Client: The target is a PqqD family protein from Acidobacteriaceae: MGRPAPQLRSIVDQDGAVVLNSARNQITSLDAMGGYIWRRLELGMAREEIVHHLVEQTGEDVATVERDINEFFLDLASRSLLTDVPTTLRPQEGR

The starting minibinder is: SRKFNIYTFQLPIKIEDEEEAEEELEKIEKFVTSSQAKKFKELYRELNELTSKSVEEKEKKKKKKKKKKKK

Predicted starting complex, target first:
Amino acid sequence: MGRPAPQLRSIVDQDGAVVLNSARNQITSLDAMGGYIWRRLELGMAREEIVHHLVEQTGEDVATVERDINEFFLDLASRSLLTDVPTTLRPQEGR
Amino acid sequence: SRKFNIYTFQLPIKIEDEEEAEEELEKIEKFVTSSQAKKFKELYRELNELTSKSVEEKEKKKKKKKKKKKK
Repeated sequence: MGRPAPQLRSIVDQDGAVVLNSARNQITSLDAMGGYIWRRLELGMAREEIVHHLVEQTGEDVATVERDINEFFLDLASRSLLTDVPTTLRPQEGR
Repeated sequence: SRKFNIYTFQLPIKIEDEEEAEEELEKIEKFVTSSQAKKFKELYRELNELTSKSVEEKEKKKKKKKKKKKK
């Protein structure tokens, strides 16, 4: 669930990422944490696995990390960088 | 909640030379780090290579169109 859109070119390092969408003539800059997540998405890592890694790395609780990642995925989808983002990630809680 | 800093920039459809590309980079440098600006420039160079091939095809079409307009 959640995959990089086709026709993207990116450069990712520890300082973040830059993603070029040539089909839309867009370029997107991600900060260090966003780039970390983006790299895992490029490698095909599942959302749940990415959540697990971030929990271990940050010490934050699972629910907080899940919410942050879901919001990030929705943001990427709104920028046409991510496809196959299910509607269940949308804020159904209204919190 | 954790906030992720994400910036998206719309590029001009036609970027014909490096001077035009540098002008767009200057607009973006206000919002990104020096490392990210370097990455952007690398990707932009790859796009310019593809655009240069497209410009050559357009010039061939222009030459054909000029021949047809000649009486």

Consultant: All the structures and binding effects I describe are computed predictions, with no laboratory measurement behind them.

Client: Binder Val32 grazes target Ser29, while Lys39 lies against target Ile11 and Val18 and salt-bridges Asp13. True or false: V32A/K39M would outperform the starting design.

Consultant: False, it is predicted to underperform. No reliable binding arrangement emerges, so the contacts cannot tell us why, and the starting design remains the running best.

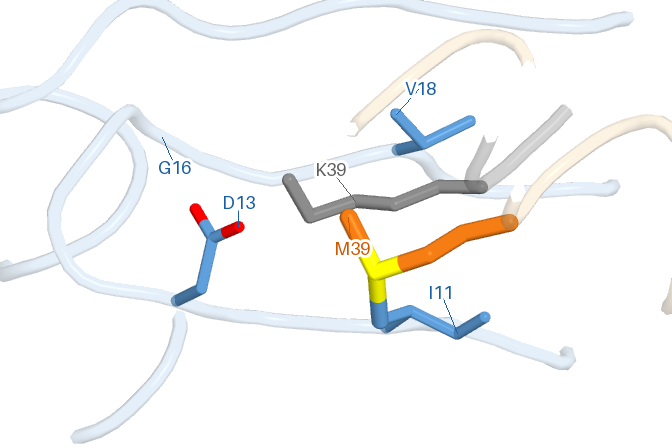
K39M beside target Ile11, Asp13 and Val18, with the old side chain gray, the new one orange and target residues blue. Each close-up shows one of several predicted models, with close polar atoms joined by dashes; the text goes by what most predictions agree on, which may be fewer bonds.

Client: Binder Phe9 pairs backbones with target Ile27, and Leu43 rests on target Arg9, Ile11, Val18 and Leu20. Before I order F9K/L43F, does it hurt binding?

Consultant: No, it is predicted to be essentially neutral, so it is set aside. Lys9 keeps the pairing, which needs only backbone atoms, and Phe43 covers the same patch except Val18. Binder Lys39 loses its salt bridge at no evident net cost.

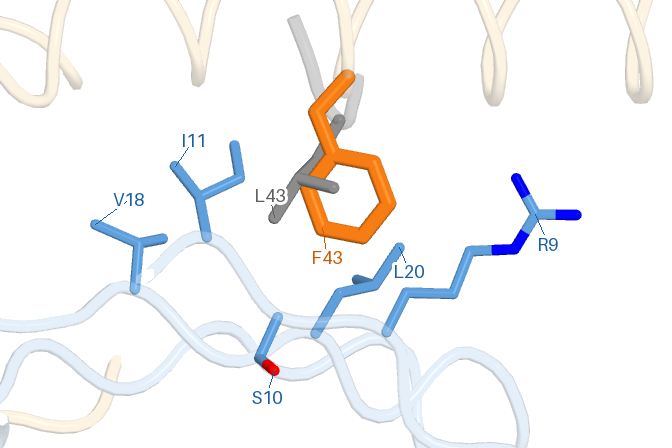
L43F among target Arg9, Ile11, Val18 and Leu20.

Client: Thr51 and Ser54, in the binder's second helix, have no lasting target contact. Suppose T51I/S54R were introduced. What would happen?

Consultant: Predicted binding improves, making this the running best. Arg54 hydrogen-bonds to the backbone of target Ser22, and Ile51 brushes target Asn25. The longer arginine probably reaches where serine cannot, though either edit could be responsible.

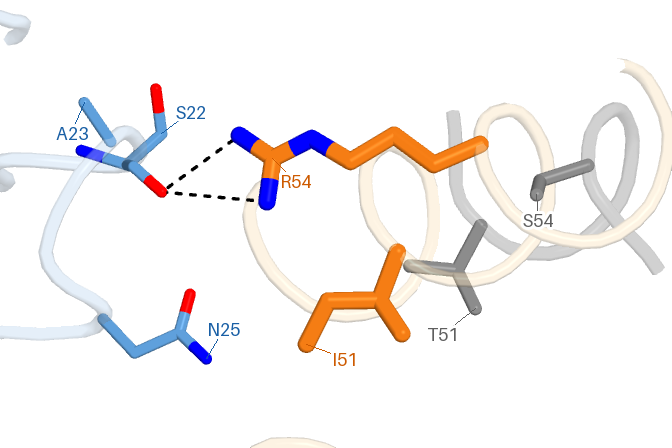
T51I/S54R near target Ser22 and Asn25.

Client: Binder Ile6 touches target Leu30, Phe72, Asp75 and Arg79; Gln36 hydrogen-bonds to target Ala17, Ser29 and Leu30; Glu42 lies on target Ile11; Glu29 has no steady partner. True or false: I6V/E29L/Q36N/E42I would beat the running best.

Consultant: True, by prediction, and all four edits carry forward. Val6 lets go of Asp75, Asn36 keeps the Ser29 and Leu30 bonds, and Leu29 stays off the target. Ile42 plausibly suits the oily Ile11 better than glutamate, but the credit cannot be divided.

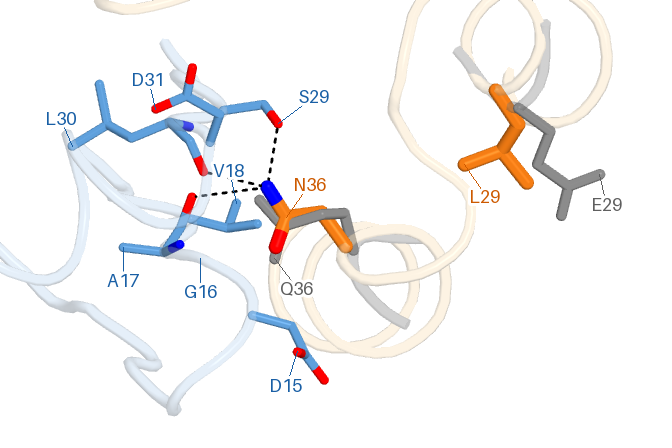
Q36N and E29L, with target Ala17, Val18, Ser29 and Leu30.

Client: Binder Val6 sits against target Leu30, Phe72 and Arg79, and Glu24 is off the interface. Would ordering V6I/E24Q cost me binding?

Consultant: No, the prediction is about level, so the running best stands. Ile6 meets the same residues and Gln24 meets none. This site seems to accept either branched side chain.

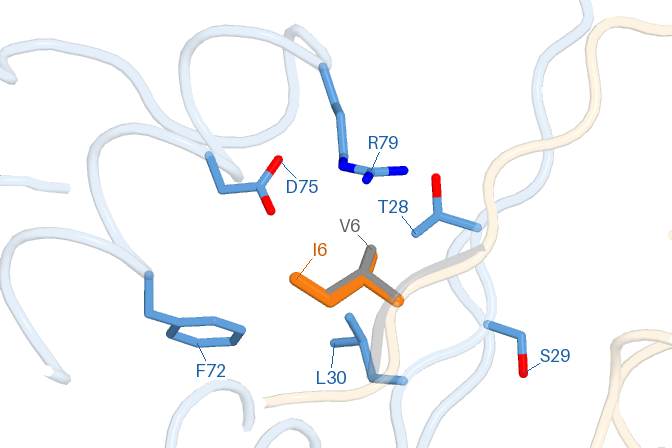
V6I against target Leu30, Phe72 and Arg79.

Client: Binder Gln10 hydrogen-bonds to the backbone of target Arg24 and Asn25, and Lys39 still pairs with target Asp13. What if we introduce Q10Y/K39M?

Consultant: Expect little change in binding, so neither edit is kept. Tyr10 leans on target Gln26, and Met39 spreads over target Ile11, Val12, Asp13, Ala17 and Val18. Packing may offset the lost polar bonds, which suggests K39M need not be what spoiled the first mutant.

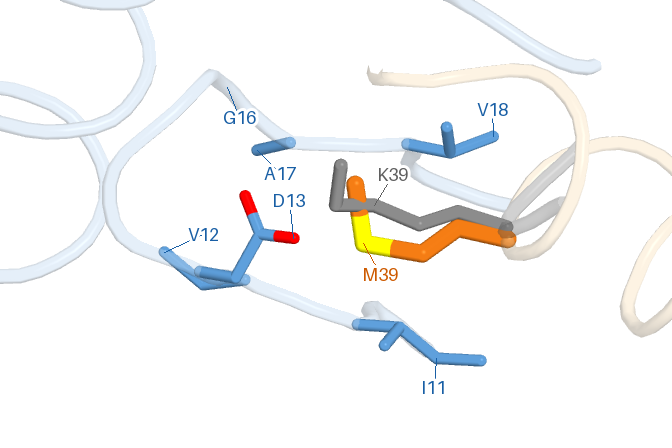
K39M along target Ile11, Val12, Asp13, Ala17 and Val18.

Client: Binder Ser1 skims target Glu71; Phe4 nestles among target Met33, Ile37, Asp68 and Phe72; Val6 and Phe9 sit as before. True or false: S1Q/F4H/V6W/F9M would outperform the running best.

Consultant: False, it is predicted to underperform and is dropped. His4 retains only Phe72, while Trp6 extends to target Thr28, Asp75 and Leu76. Gln1 makes glancing contact and Met9 keeps the backbone pairing. Losing phenylalanine's hydrophobic fit at position 4 is a plausible cause, as is tryptophan's bulk.

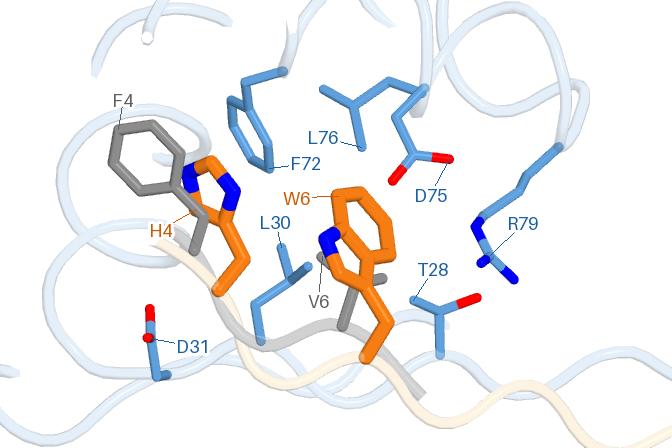
V6W and F4H near target Leu30, Phe72, Asp75 and Arg79.

Client: Binder Val6 still meets target Phe72, and Leu47 covers target Leu20, Ser22, Asn25 and Ile27. Before V6I/L47D goes on the order sheet, does it hurt?

Consultant: Yes, predicted binding suffers badly, and no dependable complex forms. V6I was tolerated earlier, so suspicion falls on Asp47, which would bury a charge against Leu20 and Ile27.

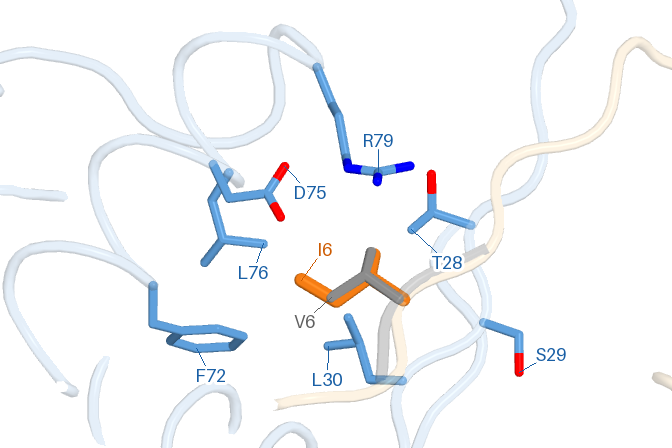
V6I near target Leu30, Phe72 and Arg79.

Client: Binder Thr8 touches target Gln26 and hydrogen-bonds to Thr28 and Arg79, while Ile42 rests on target Ile11. Suppose we made T8H/I42N?

Consultant: Binding would probably weaken in the model. His8 bonds to Thr28 and Asp75 but no longer to Arg79, and Asn42 scarcely reaches Ile11. Either the rearranged bonds or the lost hydrophobic cover could explain it.

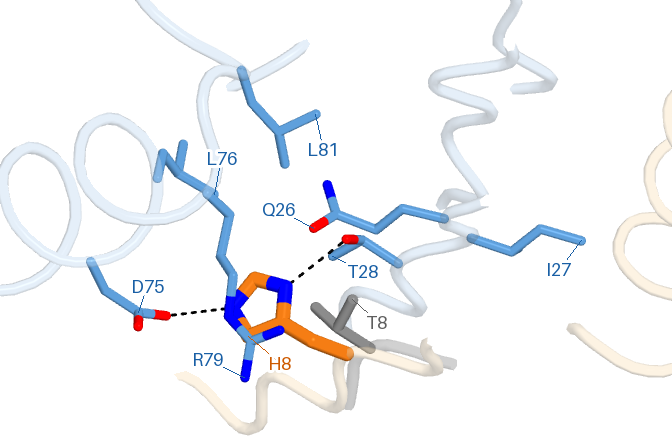
T8H among target Thr28, Asp75 and Arg79.

Client: Binder Ser1 and Val32 only brush target Glu71 and Ser29, respectively. True or false: S1V/V32T would beat the running best.

Consultant: False, it is predicted to fall behind. Val1 settles on target Glu60 and Thr32 hydrogen-bonds to Ser29, gains that do not explain the decline. Both mutants altering Val32 fare worse, though neither alters it alone.

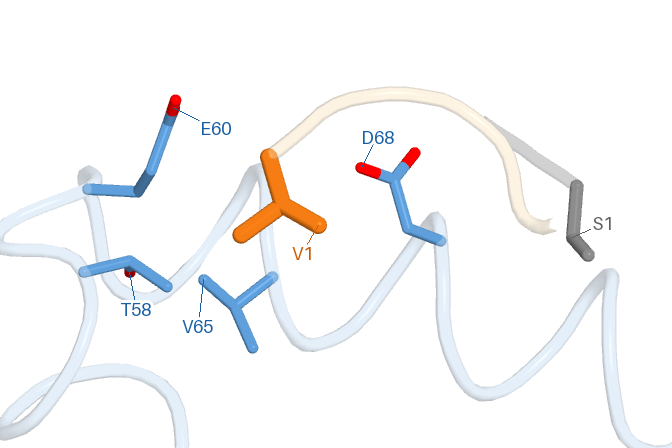
S1V near target Glu60 and Asp68, with the old binder laid onto the new pose.

Client: Binder Lys3 salt-bridges target Glu60 and Asp68; Glu16, Glu19 and Lys71 have no steady target contact. Would ordering K3P/E16I/E19K/K71N hurt binding?

Consultant: No, it is predicted to be neutral, and the running best stays. Pro3 still touches Asp68, and the others remain off the interface. Those salt bridges appear dispensable.

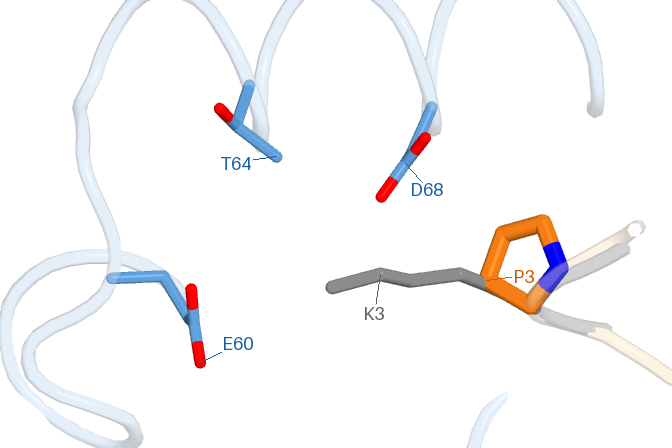
K3P near target Glu60 and Asp68.

Client: Binder Lys3 faces those two acids, and Lys39 pairs with target Asp13 while lying over Ile11 and Val18. What would K3D/K39N do?

Consultant: Predicted binding drops sharply, with no trustworthy placement of the binder. Proline and methionine were tolerated at these respective positions, so losing positive charge seems an insufficient explanation. Asp3 may repel the target's acids, and Asn39 may be too short and polar to cover Ile11 and Val18.

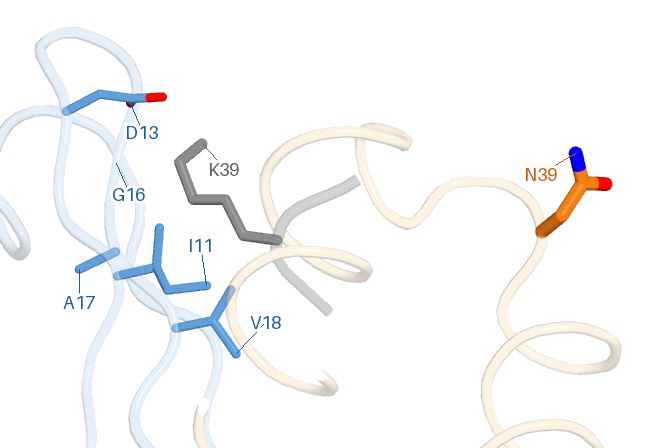
K39N near target Ile11, Asp13 and Val18, with the mutant laid onto the earlier design's pose.

Client: Binder Ser35 hydrogen-bonds to the backbone of target Asp15, and Leu43 sits amid target Arg9, Ile11, Val18, Val19 and Leu20. True or false: S35K/L43R would outperform the running best.

Consultant: False, it is predicted to do far worse. The binder shifts, neither new residue holds the target, and binder Asn36 loses its hydrogen bonds. Arginine probably cannot settle into a hydrophobic patch beside target Arg9, although Lys35 may contribute.

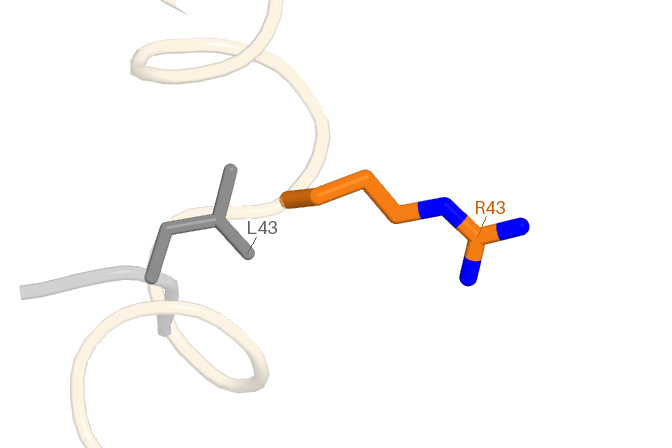
L43R, with the old binder laid onto the new pose and no target residue near enough to draw.

Client: Binder Asn36 bonds to target Ser29 and the Leu30 backbone, and Leu43 fills that same patch. Before I order N36A/L43M, is it harmful?

Consultant: Yes, predicted binding suffers. Met43 still covers most of the patch and reaches target Ile27, but Ala36 only grazes target Val18 and Ser29. The missing hydrogen bonds are the likelier cause.

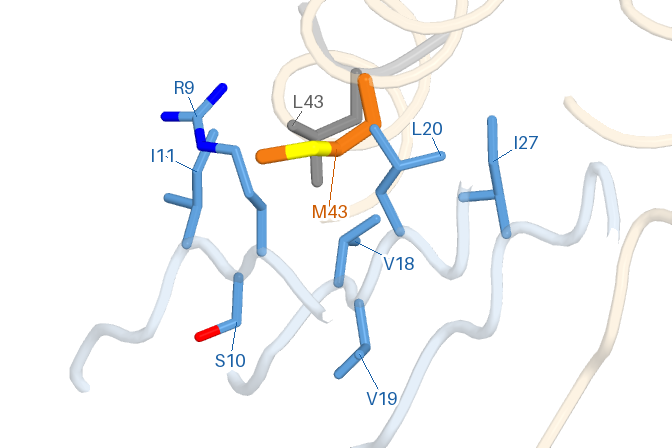
L43M among target Arg9, Ile11, Val18, Leu20 and Ile27.

Client: Binder Glu46 salt-bridges target Arg9, and Leu47 touches target Leu20, Ser22, Asn25 and Ile27. Suppose E46D/L47M were introduced?

Consultant: The model expects weaker binding. Asp46 loses the salt bridge, presumably being too short, and Met47 loses Ile27. Even these conservative swaps appear to loosen the helix's fit.

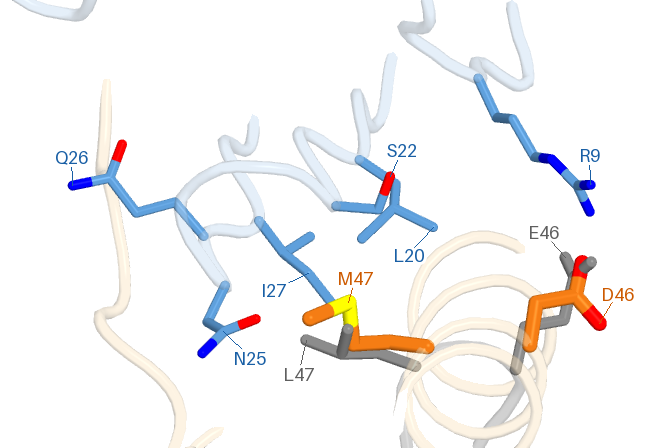
E46D/L47M beside target Arg9, Leu20, Asn25 and Ile27.

Client: Binder Leu43 lies on the target's Ile11 and Val18 patch, with Glu46 paired to target Arg9. True or false: L43P/E46F would beat the running best.

Consultant: False, it is predicted to trail by a wide margin. The binder moves, and both positions lose the target. Proline likely distorts the helix, and phenylalanine cannot replace the salt bridge.

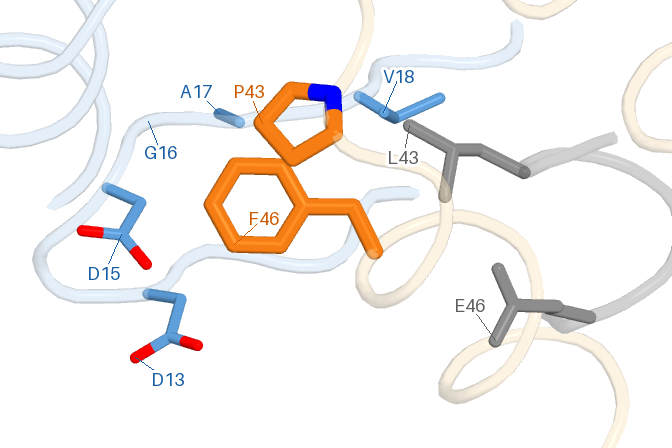
L43P/E46F with target Asp13, Asp15 and Val18, the old binder laid onto the new pose.

Client: Binder Ser1 skims target Glu71, while Asn36 touches target Gly16 and Val18 and bonds to Ser29 and Leu30. Would ordering S1M/N36L hurt binding?

Consultant: Yes, by prediction. Met1 finds no steady partner, and Leu36 keeps the packing but cannot make the hydrogen bonds. Together with the alanine mutant, this suggests position 36 needs a polar group as well as bulk.

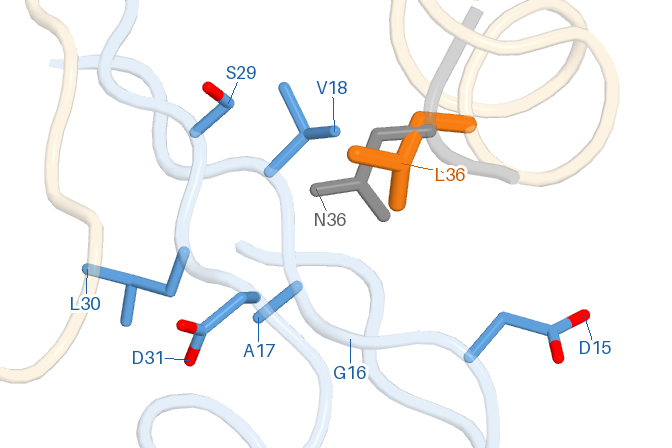
N36L near target Gly16, Val18, Ser29 and Leu30.

Client: Binder Lys3 pairs with target Glu60 and Asp68, and Gln10 bonds to the backbone of target Arg24 and Asn25. What would follow from K3L/Q10N?

Consultant: Probably little change in predicted binding, so the running best holds. Leu3 merely brushes target Asp31, and Asn10 skims target Arg24, Asn25 and Gln26. Again, the original polar contacts at both positions look optional.

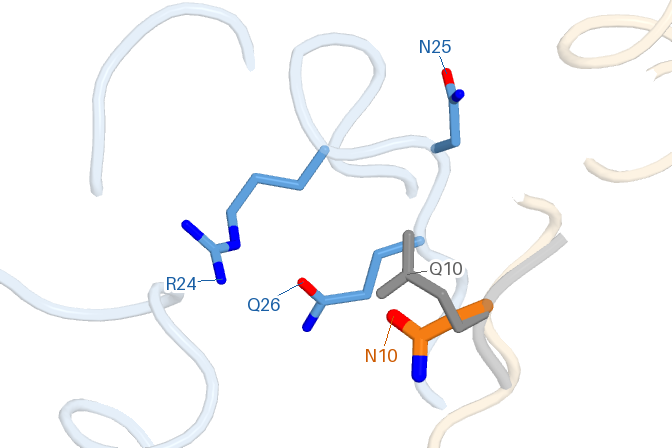
Q10N beside target Arg24, Asn25 and Gln26.

Client: Binder Tyr7 pairs backbones with target Ser29, and Phe40 presses on target Val18 and Ile27. True or false: Y7T/F40V would outperform the running best.

Consultant: True, it is predicted to, and both edits are kept. Thr7 and Val40 preserve those contacts. Binder Phe9 now rests on target Ile27 and Val6 gains a backbone bond to target Arg79, though Arg54 loses its bond to target Ser22. Threonine favors strands, and smaller side chains may let the binder seat more closely, but neither edit is tested alone.

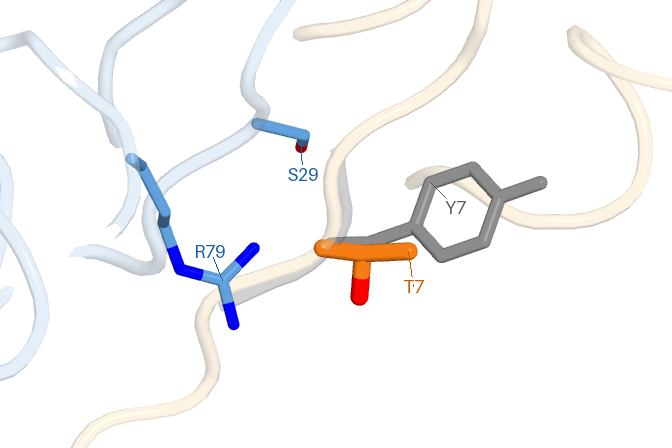
Y7T near target Ser29 and Arg79.

Client: Which design is best overall?

Consultant: That last mutant, combining I6V/Y7T/E29L/Q36N/F40V/E42I/T51I/S54R. It is predicted to bind far better than the start, with a confidently modelled interface: SRKFNVTTFQLPIKIEDEEEAEEELEKILKFVTSSNAKKVKILYRELNELISKRVEEKEKKKKKKKKKKKK

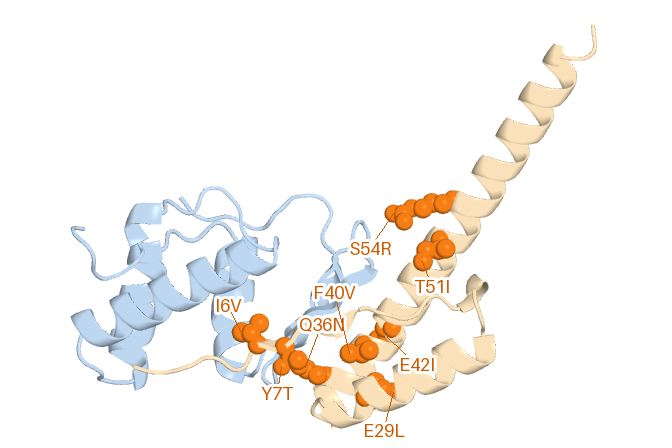
The whole final complex, with the target pale blue, the binder pale orange and side chains that differ from the start as orange spheres.

Client: What does this target want from a binder?

Consultant: The predictions favor a strand and a helix gripping together. Binder positions 5, 7, 9 and 11 pair backbones with target Asp31, Ser29, Ile27 and Asn25, and the side chains at 7 and 9 can vary. Around that strand, they favor phenylalanine at 4 against target Met33, Ile37 and Phe72, valine or isoleucine at 6, and threonine at 8 for target Thr28 and Arg79.

On the helix, they favor a hydrogen-bonding amide at 36, a long side chain at 39, and hydrophobic residues at 40, 42, 43 and 47 covering target Ile11, Val18, Leu20 and Ile27. Glutamate at 46 has the reach for target Arg9. Isoleucine at 51 with arginine at 54 also helps in the model, though their contacts do not persist.

Since edits always come in groups, individual blame is inferred, but the predictions argue against charge at 43 or 47, proline at 43, a nonpolar residue at 36, and aspartate at 3 or asparagine at 39.